# A minibinder on a PucR helix-turn-helix protein

Let's begin with the surface our binder covers. Prolines, valines and a leucine form a nonpolar patch, drawn from loops, strands and a helix, with arginines and glutamates nearby. It belongs to a PucR C-terminal helix-turn-helix domain-containing protein from Nocardioides.

Here is the target: MGAGDVQDVLDSLADDLDRSLTLDGPEGDLLAHSIRGDDSDRARVSSILRRSVAPDVHAWQLRHVDLTIGTLQRVPANASLELSARRCLVVRAQDRCVALVWLLDDGTPLTDADLDAVRRASGDLARLLTGRERRSARLRVVATADDRPPAVVATEDELRRAVAAAPAGTAVGVSDPGEPGRAAGAALVRQAELAARISADDPSVPSPAHWSALGIYRRLDSDPAHPDPLAALDASPSGPMLLETLEAYLDLAGDVRATAARLRLHRSSLYYRLERLAAVLTMDLGDGRVRLELHLAVKQRRWDRVSR

And here is our 69-residue starting binder: GPEPYIRRIDTALATIDRLQAQGRTLPEFPEQKAILRDARRNIGNPSLWHKAYMFVEIIKAFIRANFGN

The two are predicted to dock like this:
Amino acid sequence: MGAGDVQDVLDSLADDLDRSLTLDGPEGDLLAHSIRGDDSDRARVSSILRRSVAPDVHAWQLRHVDLTIGTLQRVPANASLELSARRCLVVRAQDRCVALVWLLDDGTPLTDADLDAVRRASGDLARLLTGRERRSARLRVVATADDRPPAVVATEDELRRAVAAAPAGTAVGVSDPGEPGRAAGAALVRQAELAARISADDPSVPSPAHWSALGIYRRLDSDPAHPDPLAALDASPSGPMLLETLEAYLDLAGDVRATAARLRLHRSSLYYRLERLAAVLTMDLGDGRVRLELHLAVKQRRWDRVSR
Amino acid sequence: GPEPYIRRIDTALATIDRLQAQGRTLPEFPEQKAILRDARRNIGNPSLWHKAYMFVEIIKAFIRANFGN
């Protein structure tokens, strides 16, 4: 179901009425048109070319249309706007105007069959237009890095409350906004749960962790870094300590002073560890391309721990 | 066991049925009901319980977004 379905309904109505129609959004943007013969006035031609109703025409039309009434209404001609008389169908759903259908009023009466076609088209358009809006309604999932059930939220207020409800000290993950369908919903739950878990695992990821802000982890989820150059550290008795040192060094962009402070080391001790790392890995830790490769590998290991 | 998950599924189905009886139908409802019925049929498998729970929550939030309850 999509824009083609709206066009099909509009074309069918135009055929039933044997009249040209336009379908406008409530603000005057042109959503669709179905043109037959030569029954257009200058205002209609202009709106089709511009893909919106001119503001003065829109103001005139809305002066004569009650948006709360869902039956056909008349709008008088306005010669100064080169606007022929017309009829408006206000398409209503959920206590609001969702669109306006326009047909020119040439004086020919509409039959009972015509009015039935108008009523059917109005209902169909209301369902299609609100169906599209509902499917584009964006939900988010809020998860914690524990066994607590995730929350599904529809508004910013709901989001703020769900985040605030998390226990102190527990990492929180938030999905991208998304569609409420089966596959899209599963993706939202997955995003929120992984975001919460990675925030709990990696101190550099602040909570609440939004999926959209996870940076490289999003890439590693779809395109894992391989092979793992850190494997040589696994054979070393000092491997865990060296890995912690390496990650801090890389996270701090090779800033030795900041790294030593983070690890609570004298700089001489840090230099010793960096020399050990370079020797074990047989890599130059001062090389930016080497740093990139190692940094991806460190983060891939964290991601593997939470995504398995 | 599965009984809390069955109750949640049945409540969601009843909510959709009530909305439809009130004339508040949405084009997503037939698919949502089909997914809920499928989840109900398979609820004996504990590996599916989290998925069923989350889909019920998605439907509830979808209904709130469209009808404000």

The binder meets this surface mostly through helix 3, with help from helix 2. Every structure and change in binding here is computed, not measured. Each mutant is made from the best design so far, the incumbent, and compared with it.

## 1. R64N

The R64N variant will presumably show weaker binding than the starting design, according to the prediction. The binder's Arg64, in helix 3, hydrogen-bonds to the backbone of target Val152 and forms a salt bridge with target Glu158. Short, neutral asparagine may give up both for nothing in return, though the mutant has no reliable pose to check. We keep arginine.

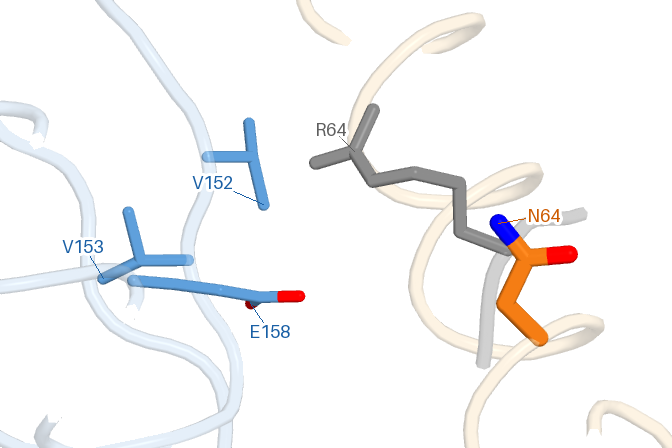
R64N, with the old side chain in gray, the new in orange, and target Val152, Val153 and Glu158 in blue. Here and below, any dashes link polar atoms that lie close in one sampled model; some don't hold up in repeat predictions, and the text doesn't count them.

## 2. K51E

The K51E variant should, by computation, bind the target far more tightly than the incumbent. Lys51, in the binder's helix 3, has no lasting partner, whereas glutamate forms a salt bridge with target Arg182. The likely benefit is that a positive charge near an arginine becomes a negative one. This is our new incumbent.

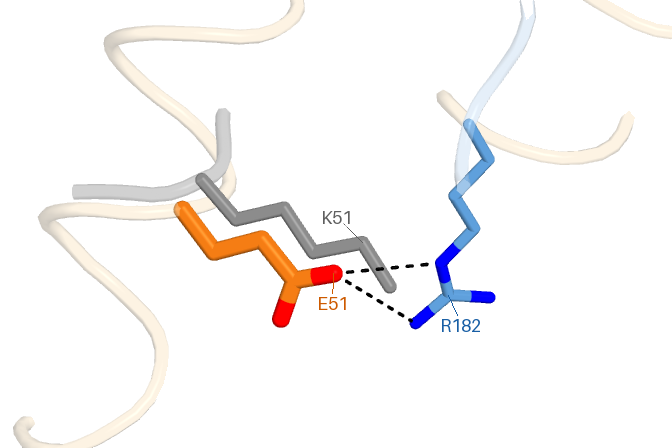
K51E beside target Arg182.

## 3. Q32M+S47A+H50Y

With Q32M+S47A+H50Y, the modelled association with the target seems to improve. In binder helix 2, Gln32 only grazes target Pro180, while the less polar methionine rests against it. In helix 3, Tyr50 keeps histidine's contact with target Pro150 and its hydrogen bond to Glu193, and adds packing against Val189 and Glu193. Binder position 47 has no regular contact before or after. Fuller coverage of the patch plausibly helps, but we can't credit any single mutation. All three go forward.

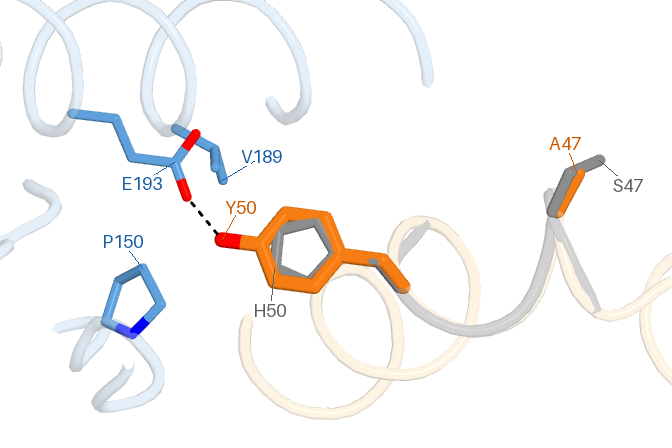
H50Y and S47A with target Pro150, Val189 and Glu193, the old binder overlaid on the new pose.

## 4. I35Y+A61Y+F62Y

We expect the I35Y+A61Y+F62Y variant to show much weaker binding than the incumbent. Beforehand, binder Ile35 lies against target Arg182, Ala61 against target Leu139 and Val152, and Phe62 against target Pro180. Afterwards, the binder can't be placed with confidence. Every replacement adds bulk, so crowding is a reasonable guess, although we can't say where. The incumbent stays.

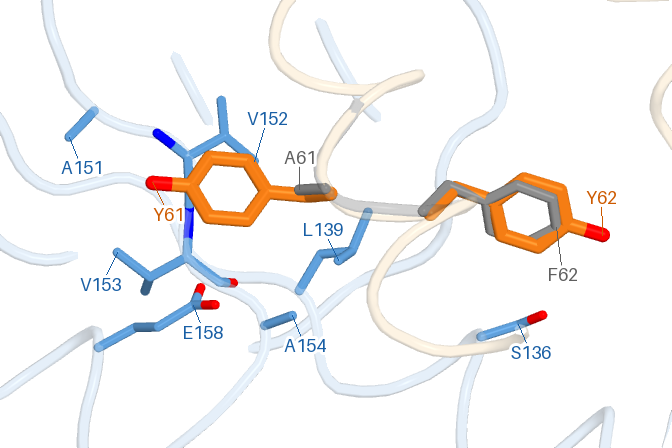
A61Y and F62Y laid onto the earlier pose, near target Leu139, Val152 and Ala154.

## 5. R64A

The R64A variant is predicted to bind far less tightly than the incumbent. Alanine loses the hydrogen bond to target Val152 and the salt bridge to Glu158, and holds no contact of its own. Binder Phe62 picks up packing against target Leu139, apparently too little to compensate. Again we keep arginine.

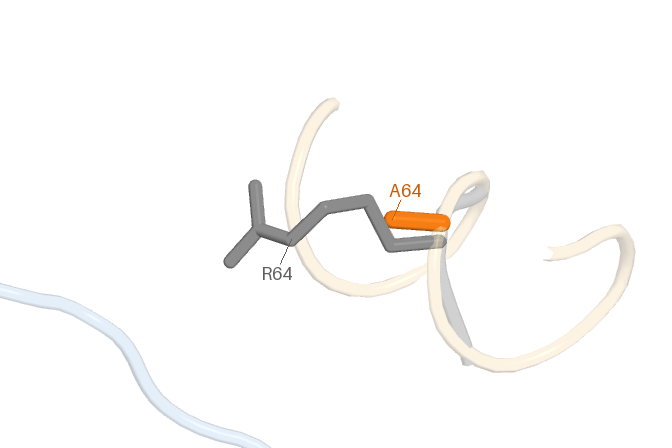
R64A, with the old binder overlaid on the new pose and no target residue close enough to draw.

## 6. F55T

With F55T, the computed association seems to deteriorate sharply. Phe55, in binder helix 3, lies against target Arg182, and an aromatic ring offers a broad surface for that long side chain. Small, branched threonine probably can't supply this, and it is also less at home in a helix. No trustworthy pose emerges to test either idea, and phenylalanine stays.

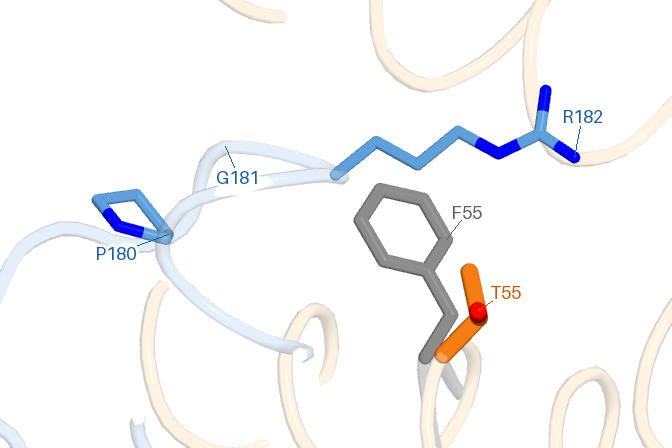
F55T laid onto the earlier pose, with target Pro180, Gly181 and Arg182.

## 7. I35D

The I35D variant is expected to show stronger binding than the incumbent. At this position in binder helix 2, both isoleucine and aspartate sit against target Arg182, so the contacts alone don't explain the gain. A negative charge beside the arginine may help, even though no salt bridge appears. We carry Asp35 forward.

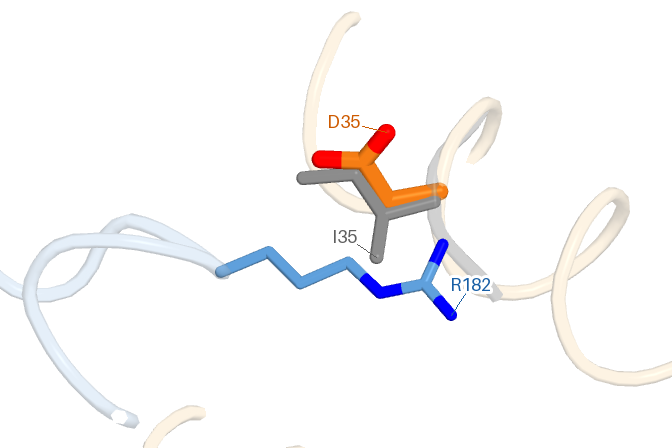
I35D beside target Arg182, the old binder overlaid on the new pose.

## 8. R64Y

The R64Y variant should bind about as well as the incumbent, going by the prediction. Tyrosine gives up the bonds to target Val152 and Glu158 and merely brushes the latter, while the binder shifts. Remember that asparagine and alanine both do worse here. Perhaps a large side chain permits another seating, but the contacts don't account for the tie. The incumbent keeps Arg64.

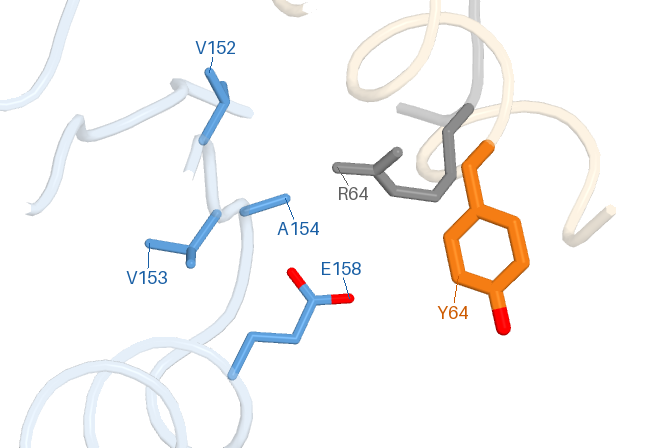
R64Y with target Val152, Val153, Ala154 and Glu158.

## 9. E51D

With E51D, the predicted association seems to hold. The shorter aspartate loses the salt bridge to target Arg182. Elsewhere, target Arg134 gains packing from binder Pro27 and a salt bridge from binder Glu28. Those may compensate, or the charge at position 51 may matter more than the bridge itself. We stay with glutamate.

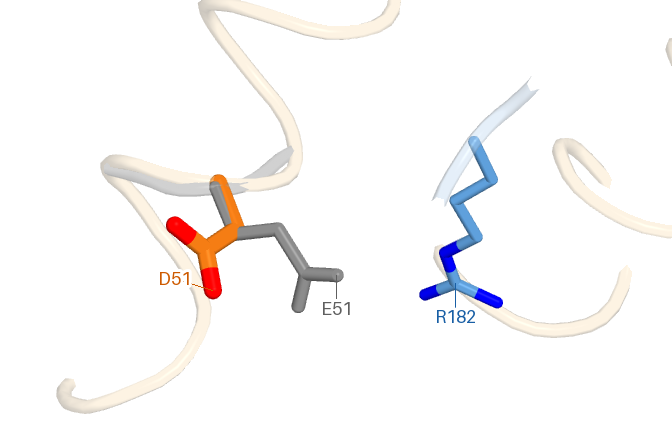
E51D beside target Arg182.

## 10. Y50L+A65Q+N66W

The Y50L+A65Q+N66W variant will presumably bind more weakly than the incumbent, as modelled. Binder Leu50 gives up tyrosine's packing and hydrogen bond, and scarcely reaches target Glu193. The pose moves, and two lightly engaged positions at the end of helix 3 gain contacts: Gln65 rests on target Ala137 and hydrogen-bonds to its backbone, and Trp66 leans on target Arg134. The losses may outweigh the gains, but the mutations aren't tested apart. We keep none.

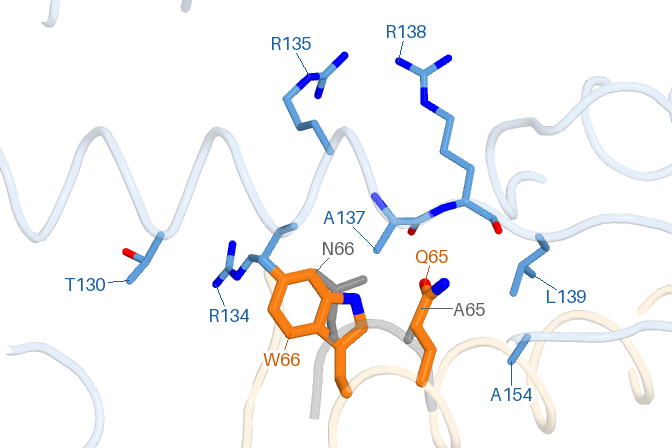
A65Q and N66W near target Arg134, Arg135, Ala137 and Ala154.

## 11. M32W+A39Q+F62I

The M32W+A39Q+F62I variant is computed to bind far less tightly than the incumbent. Binder Met32 and Phe62 both cover target Pro180, while binder Ala39 just reaches target Arg182. Reshaping both of those side chains on the proline could spoil the fit, but without a dependable pose or separate mutants, that remains a guess. The incumbent stands.

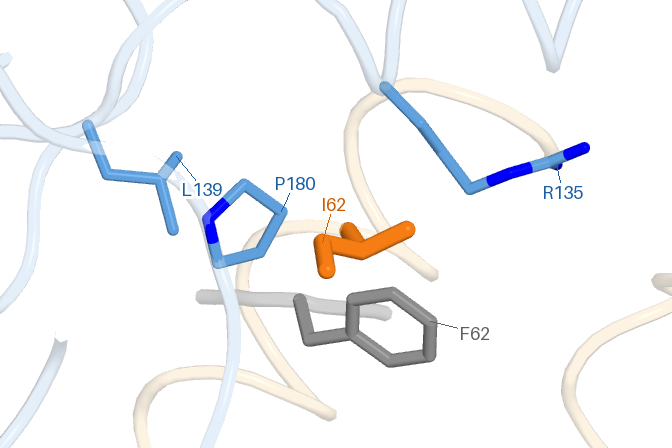
F62I with target Arg135, Leu139 and Pro180.

## 12. A39F

With A39F, the modelled association seems about unchanged. In binder helix 2, phenylalanine turns alanine's glancing touch on target Arg182 into packing, and binder Asn66 settles against target Arg134. So there appears to be room for a ring, yet the added contact brings no clear advantage. We retain alanine.

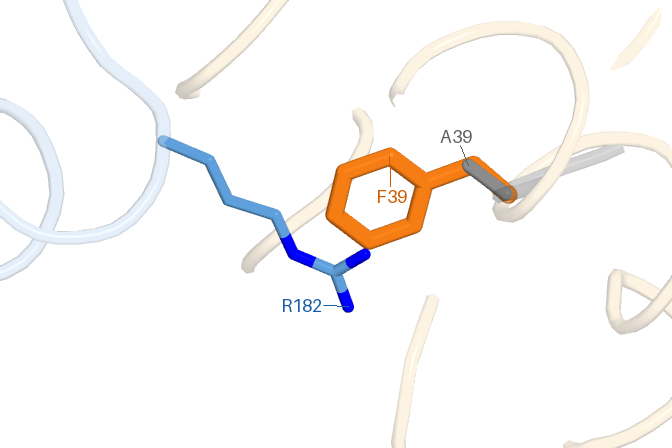
A39F beside target Arg182.

## 13. T25I

We expect the T25I variant to show binding on par with the incumbent. Position 25 lies in a binder loop, where neither threonine nor isoleucine stays in contact with the target. The extra nonpolar surface presumably has nothing to cover, and threonine remains.

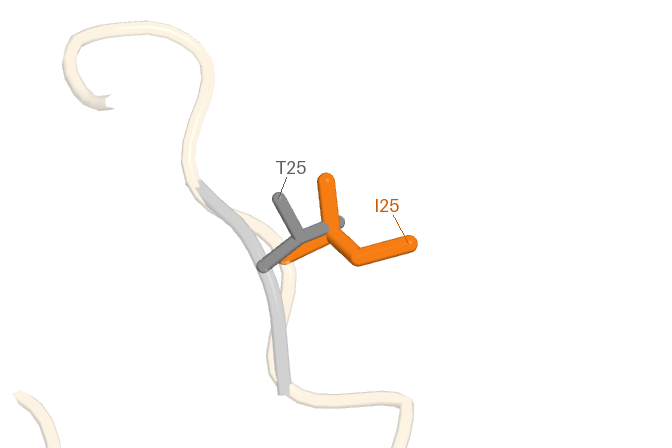
T25I, with the old binder overlaid on the new pose and no target residue near enough to show.

## 14. T25D+G44D+N66Q

The T25D+G44D+N66Q variant should, by prediction, bind about as well as the incumbent. The binder shifts, and its loop residue Asp25 now meets target Arg119. Position 44, also in a loop, remains unengaged. In helix 3, where Asn66 only skims target Arg134 and Arg135, Gln66 makes a backbone hydrogen bond to target Arg132 and also bonds to the backbone of Arg135. New polar contacts may only repay the cost of displacing water. We leave the incumbent as it is.

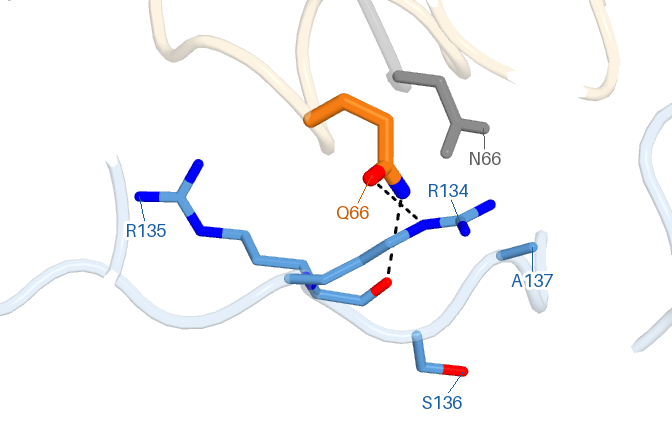
N66Q with target Arg134, Arg135, Ser136 and Ala137.

## 15. A61F

With A61F, the predicted association seems to deteriorate badly. The methyl group of Ala61, in binder helix 3, nestles against target Leu139 and Val152, and with phenylalanine no convincing pose is found. A ring suits those neighbours chemically, so size is the likely trouble. That would also fit the earlier mutant containing A61Y. Alanine stays.

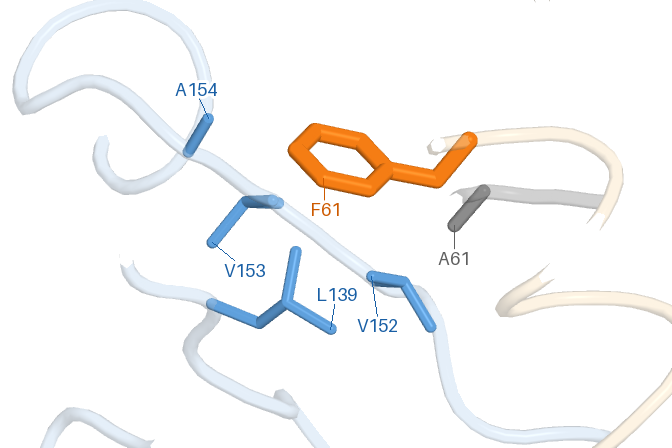
A61F with target Leu139, Val152, Val153 and Ala154.

## 16. D38E+E57V+I58W

The D38E+E57V+I58W variant is expected to show far weaker binding than the incumbent. In binder helix 2, Asp38 forms a salt bridge with target Arg182. In helix 3, Glu57 lightly touches target Val152, and Ile58 fits against target Val152, Pro180 and Gly185. Tryptophan may be too big for that spot, but the mutant's placement is uncertain and the other mutations could contribute. None is adopted.

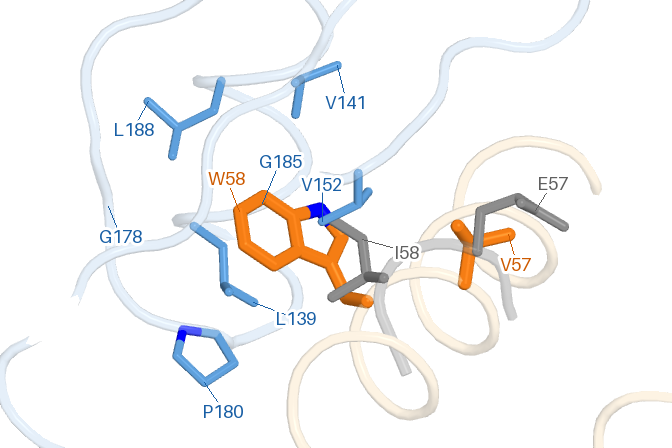
I58W and E57V near target Leu139, Val152, Pro180 and Gly185.

## What this target wants from a binder

Our best design is K51E+Q32M+S47A+H50Y+I35D. It is predicted to bind far better than the start, with a confidently modelled interface.

Here is its sequence: GPEPYIRRIDTALATIDRLQAQGRTLPEFPEMKADLRDARRNIGNPALWYEAYMFVEIIKAFIRANFGN

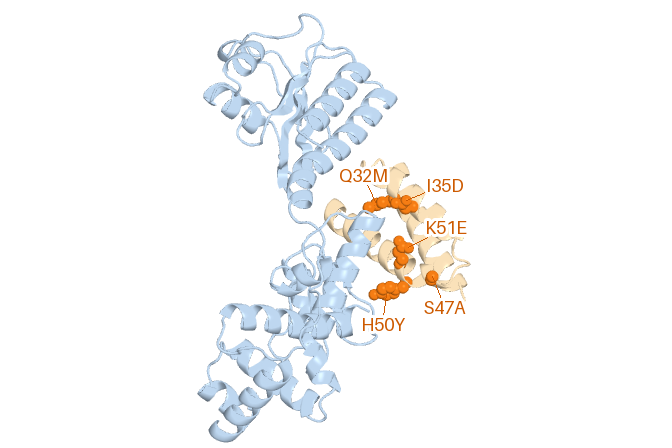
The whole final complex, with the target in pale blue, the binder in pale orange, and side chains that differ from the start as orange spheres.

So what do the predictions favor? First, they favor acidic side chains around target Arg182: Glu51 and Asp38 form salt bridges with it and Asp35 lies alongside, while aspartate serves about equally at 51. The binder's Phe55 adds an aromatic face against the same arginine.

Second, they favor a close fit over the nonpolar patch. Binder Tyr50 and Met54 cover target Pro150 and Val189, with the tyrosine also bonding to Glu193, and binder Tyr53 covers Pro149. Binder Met32, Ile58 and Phe62 gather on target Pro180, and little Ala61 sits against target Leu139 and Val152. At binder position 64, arginine reaches target Glu158 and the Val152 backbone, and of the replacements tried only tyrosine matches it.

Finally, the predictions argue against lysine at binder position 51, threonine at 55, a bulky ring at 61, and alanine or asparagine at 64. Added contacts at 25, 39 and 66 come with no clear gain. The better prospect is to complement the charge of target Arg182 and cover the neighbouring patch with side chains sized to fit.